Biochemist: The target is the tail-completion protein, with this sequence: MSYINALKEISEYVGANWTATPVVYVNAPQPSIPSTGQYAGCYIRIYGAPTTTEVELSESKRRLEQGLMTLDIHVPDDRAYLLADELTRLALPLFNNLAYNGVKAWATEVNNNAGYFDDGSHVTRISIDYICDYDLV

The starting antibody Fv, numbered sequentially along each chain, is: VH: QVQLQQSGAELVRPGTSVKVSCKASGYNFEKYFTQWIKQRPGQGLEWIGVILALFDAEDYNANFKGKATLTADKSSSIVYMQLSSLTSDDSAVYFCARSEFSHQFAADYWGQGTTLTVSS VL: DVVMTQTPLSLPVSLGDQASISCSSSQSVLDSNGNTYLHWYLQKPGQSPKLLIYKVSNRFSGVPDRFSGSGSGTYFTLKISRVEAEDLGVYFCSQSLELPVTFGGGTKLEIK

Modelled complex:
Amino acid sequence: MSYINALKEISEYVGANWTATPVVYVNAPQPSIPSTGQYAGCYIRIYGAPTTTEVELSESKRRLEQGLMTLDIHVPDDRAYLLADELTRLALPLFNNLAYNGVKAWATEVNNNAGYFDDGSHVTRISIDYICDYDLV
Amino acid sequence: QVQLQQSGAELVRPGTSVKVSCKASGYNFEKYFTQWIKQRPGQGLEWIGVILALFDAEDYNANFKGKATLTADKSSSIVYMQLSSLTSDDSAVYFCARSEFSHQFAADYWGQGTTLTVSS
Amino acid sequence: DVVMTQTPLSLPVSLGDQASISCSSSQSVLDSNGNTYLHWYLQKPGQSPKLLIYKVSNRFSGVPDRFSGSGSGTYFTLKISRVEAEDLGVYFCSQSLELPVTFGGGTKLEIK
Repeated sequence: MSYINALKEISEYVGANWTATPVVYVNAPQPSIPSTGQYAGCYIRIYGAPTTTEVELSESKRRLEQGLMTLDIHVPDDRAYLLADELTRLALPLFNNLAYNGVKAWATEVNNNAGYFDDGSHVTRISIDYICDYDLV
Repeated sequence: QVQLQQSGAELVRPGTSVKVSCKASGYNFEKYFTQWIKQRPGQGLEWIGVILALFDAEDYNANFKGKATLTADKSSSIVYMQLSSLTSDDSAVYFCARSEFSHQFAADYWGQGTTLTVSS
Repeated sequence: DVVMTQTPLSLPVSLGDQASISCSSSQSVLDSNGNTYLHWYLQKPGQSPKLLIYKVSNRFSGVPDRFSGSGSGTYFTLKISRVEAEDLGVYFCSQSLELPVTFGGGTKLEIK
């Protein structure tokens, strides 16, 4: 018997497959952000929305969950235009029909003007839908 | 436009099987529930079961276990319902219908119906 | 299975009248998040059912505002403020909280 946590599984996939910048996870220690290199000062954040919808198929004993996740691309303000576009093009393929450990996910929207974070970075926001299948007995 | 197109009317003999199709267009059908509903003349609506094609996840009304089998062909966006061991009680109009997670089996779009006649 | 009971079975009206249809469930159809999975459908002669109202009071896309739904607990009402000819047919309530999905027996809205 195992519980599948969609945010954990998708975050694990991103961590294994994203190499361009550090990944910042909510509720985890902040990584060091390089001040040199091609993507100096850039990072991504990945987190889930609090709302999920669960449906139980009582005869087959399956639980299906639909939810939302967000990937924010952070770029220093003085570099935002070119690097944000480039990092977006690198990130979107991760969510082109992702299938990983009982979770299927896909990007639905890119907001290239999601404002500024507390550290002054510009934010491009990728909205991600997911559905997962739990086999809880 | 969201559309569900069902296969045509069937006239069949008792004891045989029949397969009814429901072709979805205008949406990514595998991410939505597809339900099947039976309507006999002079009787109301009776829910048969549901499938989510994304995971081949299915569930059935107890009254239709062993009678109905739901399958999906993802490449063609078609859901099939097979009815087995047909009797005159299976004569009805059968509808497929779509629903989304947030409305939990509220059937928002319906196929046109498939009339099944089982004649002895 | 949740039993859905509709009244009346037949509702004769004149065009322009207000109409009211009642539906009761044998148990609550409210989930732990506060959603009530009670829906209304209209089936016109020779057609498939169409969704009118979902989750008690939400009008589906394209449904005129003369249709309204209300209710709580185990008792629910569909109202039509001014009946038009295209509103004639059979109305079904339905619950979808618990599988199997179940439907009321129908209410035929017809001209006097």

Structural biologist: Every structure and binding outcome here comes from prediction, and none has been measured.

Biochemist: What does VH F101I, in CDR-H3, do?

Structural biologist: It is predicted to be damaging. Phenylalanine lies against target strand residues V55, L64, Q66 and I131, whereas isoleucine keeps only Q66 and I131. The smaller, branched side chain probably cannot span this largely hydrophobic patch.

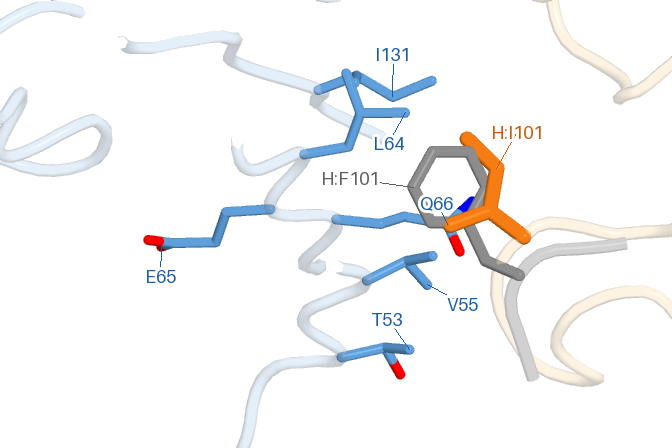
VH F101I, with the old side chain gray, the new one orange, and target residues including V55, L64, Q66 and I131 blue. The close-ups each come from a single predicted structure, whose polar contacts are dashed; the discussion ignores those that don't recur across predictions.

Biochemist: And leucine there, VH F101L?

Structural biologist: That is also predicted to be damaging. Leucine only grazes the patch, and VH A57 loses its contact with target R62. Hydrophobicity alone seems a poor substitute for a broad, flat ring.

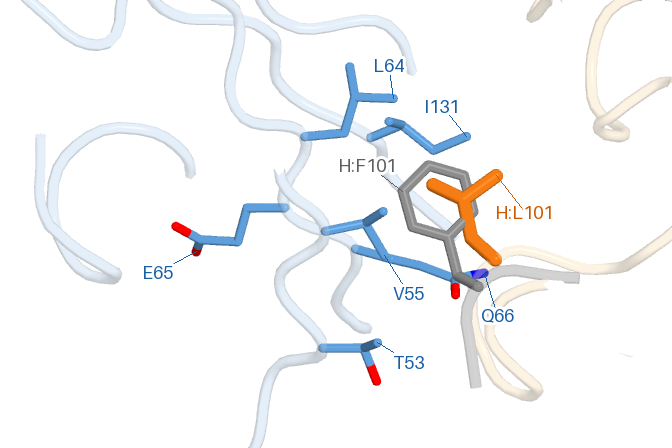
VH F101L beside target V55, L64, Q66 and I131.

Biochemist: How about VH F105D, in the same loop?

Structural biologist: The prediction is severely damaging. Phenylalanine rests on target V55, while the aspartate variant cannot be placed reliably. A charge may be costly beside that nonpolar side chain, but there are no dependable contacts to confirm it.

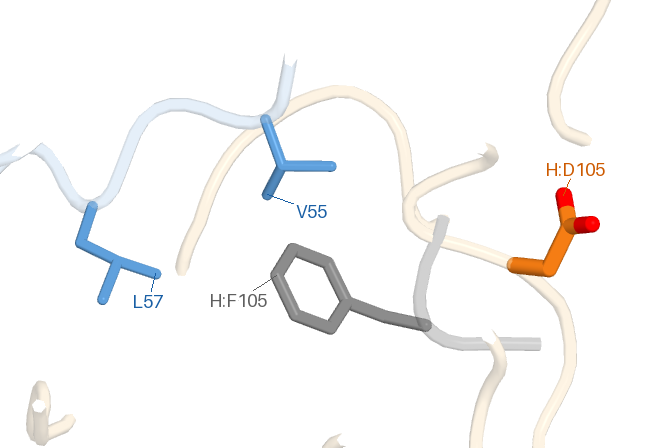
VH F105D, laid onto the parent's pose, near target V55 and L57.

Biochemist: What if VH E58Y in CDR-H2 comes with VH S102H and F105Y in CDR-H3?

Structural biologist: Together they are predicted to be advantageous, and this variant becomes the parent. VH Y58 keeps the backbone hydrogen bond to target S60, adds one between their main chains, and leans against target E59 and S60. VH H102, like the serine, only brushes the target, and VH Y105 touches target V55 more lightly than phenylalanine does.

Elsewhere, VH F101 gains target E65, and VH K74 is no longer close to the like-charged target K104. Replacing an acid with a ring near target E59 plausibly helps, but no single change can take the credit.

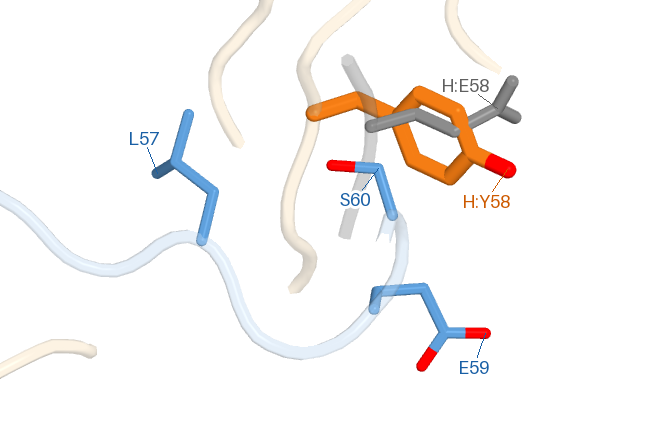
VH E58Y with target L57, E59 and S60.

Biochemist: On that parent, how does VH F55S in CDR-H2 fare?

Structural biologist: It comes out as damaging in the prediction. Serine keeps the backbone hydrogen bond to target R62 and makes a hydrogen bond to target D133, but gives up the ring's contacts with target L64, K104, I131 and C132. The polar gain apparently cannot repay the lost packing.

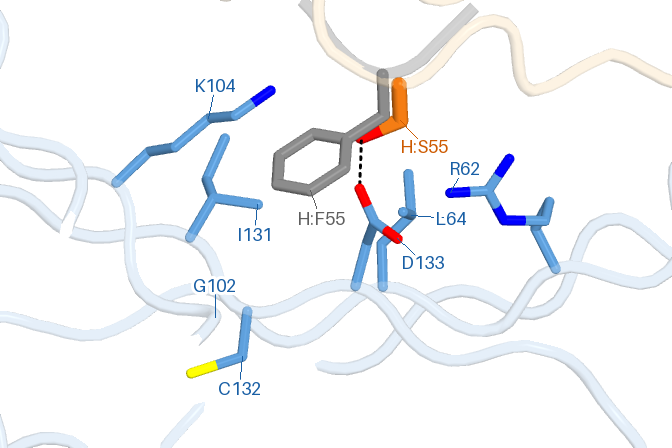
VH F55S among target R62, L64, K104, I131, C132 and D133.

Biochemist: And nearby, VH A57R?

Structural biologist: That is predicted to be very damaging. Alanine sits against target R62, and with arginine the complex has no trustworthy arrangement. I suspect crowding and repulsion between the arginines.

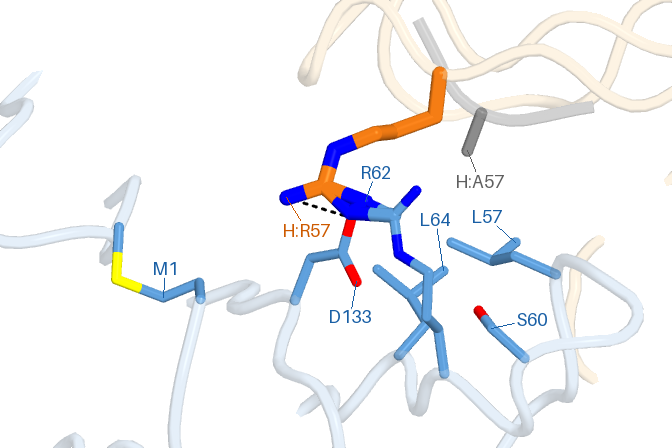
VH A57R near target L57, S60, R62, L64 and D133.

Biochemist: What about VH K31V in CDR-H1, combined with VH Y58S and F101L?

Structural biologist: The combination is predicted to be severely damaging. In the parent, VH K31 lies on target W106 and forms a salt bridge with target D129, VH Y58 covers target E59 and S60, and VH F101 spans the strand patch. All three side chains shrink, and no reliable placement emerges. F101L is unfavorable alone on the starting design, but each change's share here is unclear.

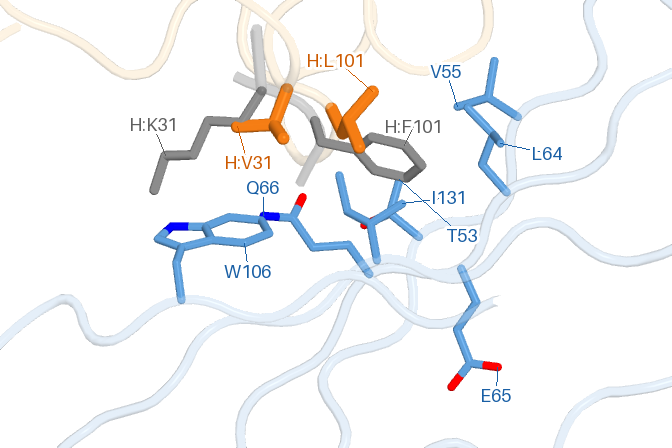
VH F101L and K31V with target V55, L64, Q66, W106 and I131.

Biochemist: What does VH K31R do by itself?

Structural biologist: It is predicted to be advantageous and is carried forward. Arginine stays against target W106 and trades lysine's salt bridge to target D129 for a hydrogen bond to target N97. Its flat guanidinium group may suit a site that offers both an aromatic face and a polar partner.

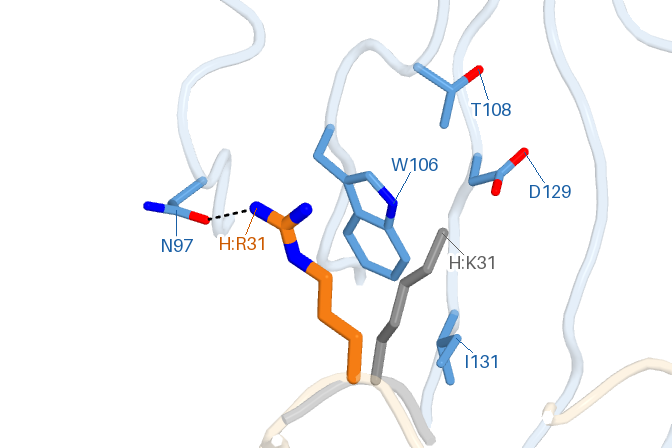
VH K31R with target N97, W106 and D129.

Biochemist: And from there, VH R31V?

Structural biologist: Strongly damaging, by the prediction. Valine still touches target W106, but the bond to N97 goes. VH L54 also loses target W106 and its backbone hydrogen bond to target K104, while gaining target I131. A long side chain with a polar tip may help seat neighboring CDR-H2 as well.

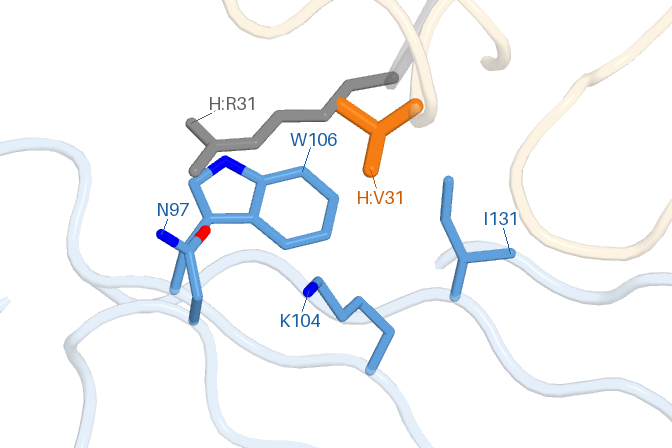
VH R31V with target N97, K104, W106 and I131.

Biochemist: Suppose VH L52Y and F55W in CDR-H2 are joined by VL L99W in CDR-L3?

Structural biologist: That variant is predicted to be highly damaging. VH Y52 settles against target L64 and I131, and VL W99 against target V55 and L57, where the leucines make only glancing contact. However, VH W55 lacks phenylalanine's contact with target C132, VH L54 loses target W106 and its bond to target K104, and VH F101 leaves target V55. The combined bulk may displace existing contacts.

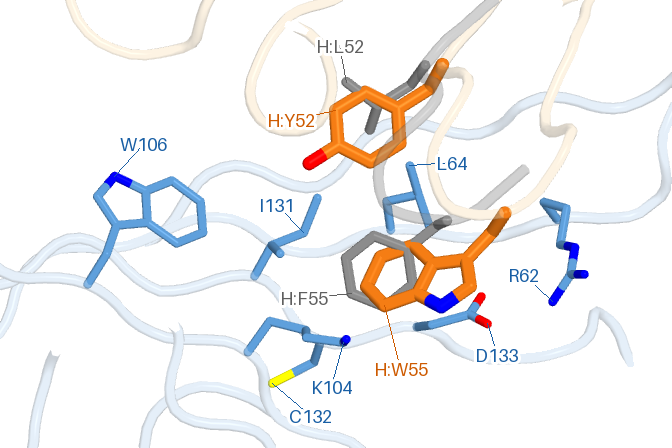
VH F55W and L52Y with target R62, L64, K104, I131, C132 and D133.

Biochemist: What happens with VH A57D?

Structural biologist: It is predicted to be damaging. Aspartate keeps target R62 and adds L64, but approaches the negative target D133. The backbone hydrogen bonds from VH L54 to target K104 and from VH F55 to target R62 both disappear. Since either charge fares poorly, small size may be what matters here.

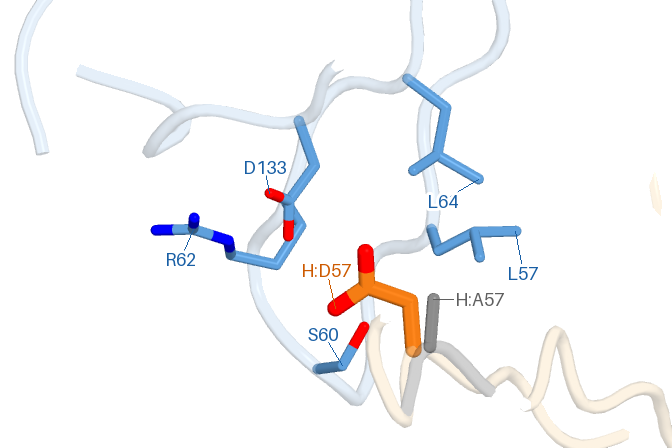
VH A57D near target R62, L64 and D133.

Biochemist: And VL D31Q, in CDR-L1?

Structural biologist: The prediction is neutral, so the parent stays. Aspartate has no persistent target contact, while glutamine reaches the backbone of target E54 with a hydrogen bond. Meanwhile VH F55 loses target C132. An added hydrogen bond need not bring a net gain.

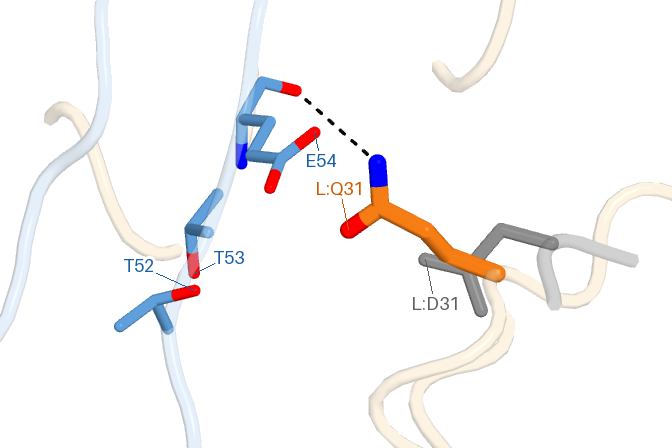
VL D31Q beside target T52, T53 and E54.

Biochemist: Back in CDR-H3, what about VH Q104K?

Structural biologist: This change is predicted to be advantageous and gives the new parent. Glutamine contacts target V55; lysine keeps that, lies along target T53 and donates a hydrogen bond to the backbone of target E54. Its long chain seems to supply packing while delivering the amine to the strand.

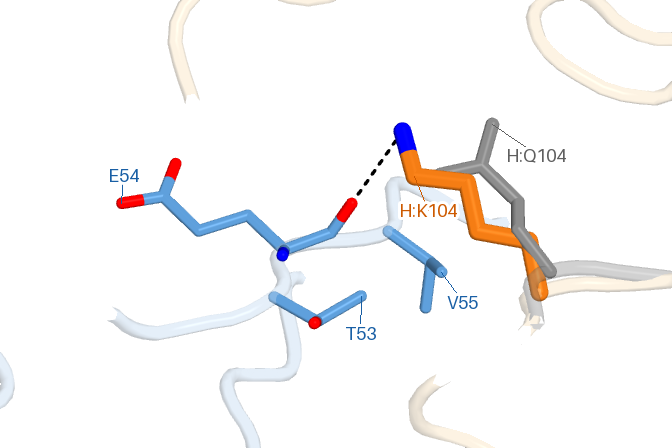
VH Q104K with target T53, E54 and V55.

Biochemist: How does VH F101Y compare?

Structural biologist: It is predicted to be damaging. Tyrosine retains all of phenylalanine's contacts and adds hydrogen bonds to the backbone of target L64 and E65, so the contacts do not explain the result. Stripping water from the hydroxyl might cost more than those bonds return.

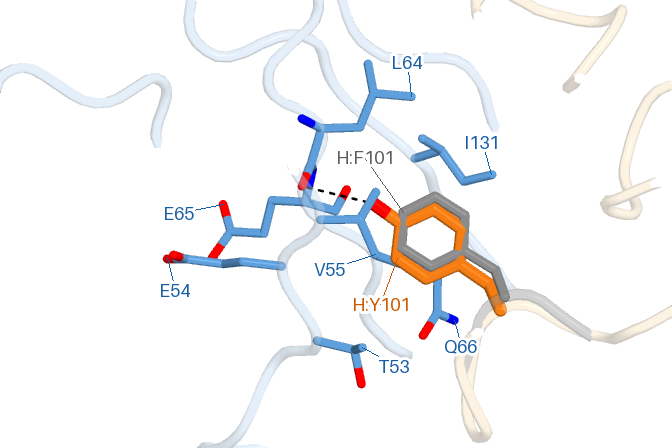
VH F101Y among target T53, V55, L64, E65, Q66 and I131.

Biochemist: What of VH F33L, A57V and K104P together, one in each VH CDR?

Structural biologist: They are predicted to be severely damaging. VH L33 loses the ring's contact with target V55. VH P104 keeps V55 but loses target T53 and the bond to E54. VH V57 adds target L57 and L64 to R62, yet VH F55 loses its backbone bond to R62, and VH F101 loses target T53 and E65. The harm cannot be assigned to one change.

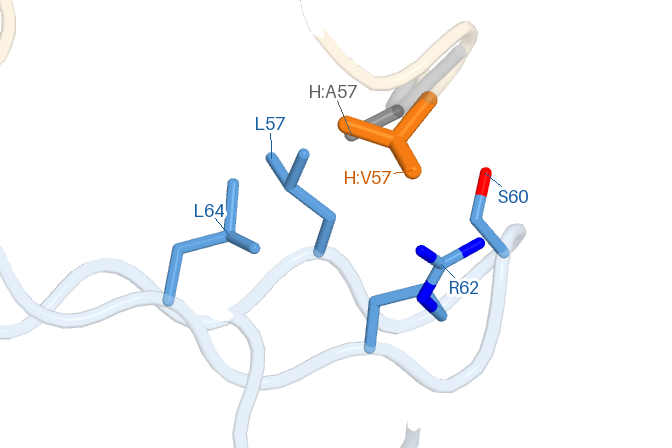
VH A57V with target L57, S60, R62 and L64.

Biochemist: What does VL N33M do in CDR-L1?

Structural biologist: It is predicted to be tolerated, with no gain, and is not kept. Asparagine makes a hydrogen bond to the backbone of target T52, whereas methionine merely skims that loop residue.

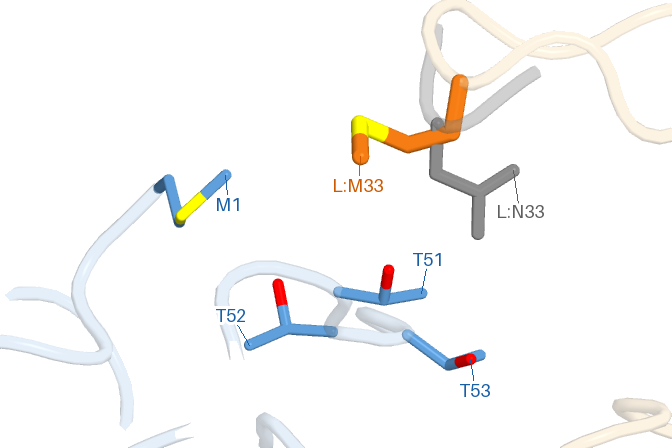
VL N33M near target T51, T52 and T53.

Biochemist: And VL N33T?

Structural biologist: Again the prediction is neutral, and asparagine stays. Threonine also trades the bond for a light touch on target T52, which suggests that this bond contributes little.

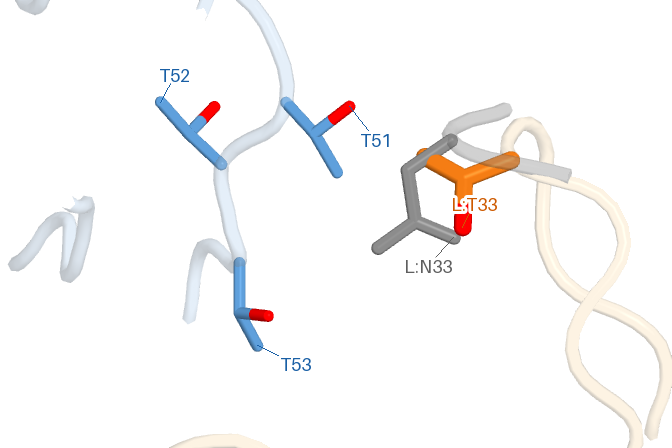
VL N33T near target T51, T52 and T53.

Biochemist: Which design is best overall?

Structural biologist: The one carrying VH K31R, E58Y, S102H, Q104K and F105Y. That set is predicted to be strongly advantageous over the start, with a confidently modelled interface. Its sequence is: VH: QVQLQQSGAELVRPGTSVKVSCKASGYNFERYFTQWIKQRPGQGLEWIGVILALFDAYDYNANFKGKATLTADKSSSIVYMQLSSLTSDDSAVYFCARSEFHHKYAADYWGQGTTLTVSS VL: DVVMTQTPLSLPVSLGDQASISCSSSQSVLDSNGNTYLHWYLQKPGQSPKLLIYKVSNRFSGVPDRFSGSGSGTYFTLKISRVEAEDLGVYFCSQSLELPVTFGGGTKLEIK

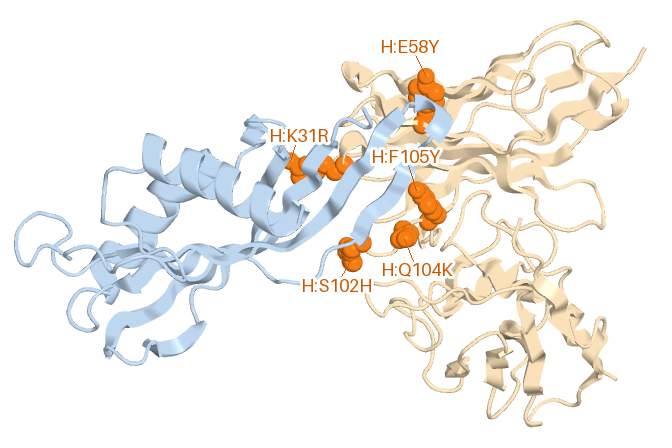
The final complex, with the target pale blue, the binder pale orange and side chains that differ from the start as orange spheres.

Biochemist: So what does this target want from a binder?

Structural biologist: The predictions favor phenylalanine at VH 55 and 101, covering the strand surface around target L64 and I131, with VH F33 and an aromatic residue at VH 105 against target V55. They also favor long basic side chains that both pack and hydrogen-bond: arginine at VH 31 for target W106 and N97, and lysine at VH 104 for target T53 to V55.

Alanine is preferred at VH 57, beside target R62. Tyrosine at VH 58 fits along target E59 and S60, though its benefit is never isolated. VL 31 and 33 appear permissive.

The predictions argue against shrinking either phenylalanine at VH 55 or 101, adding a hydroxyl at VH 101, placing valine at VH 31, a charge at VH 57 or aspartate at VH 105, and enlarging VH 52, VH 55 and VL 99 together. They favor keeping the CDR-H2 backbone bonds to target R62 and K104 over gaining new contacts at their expense.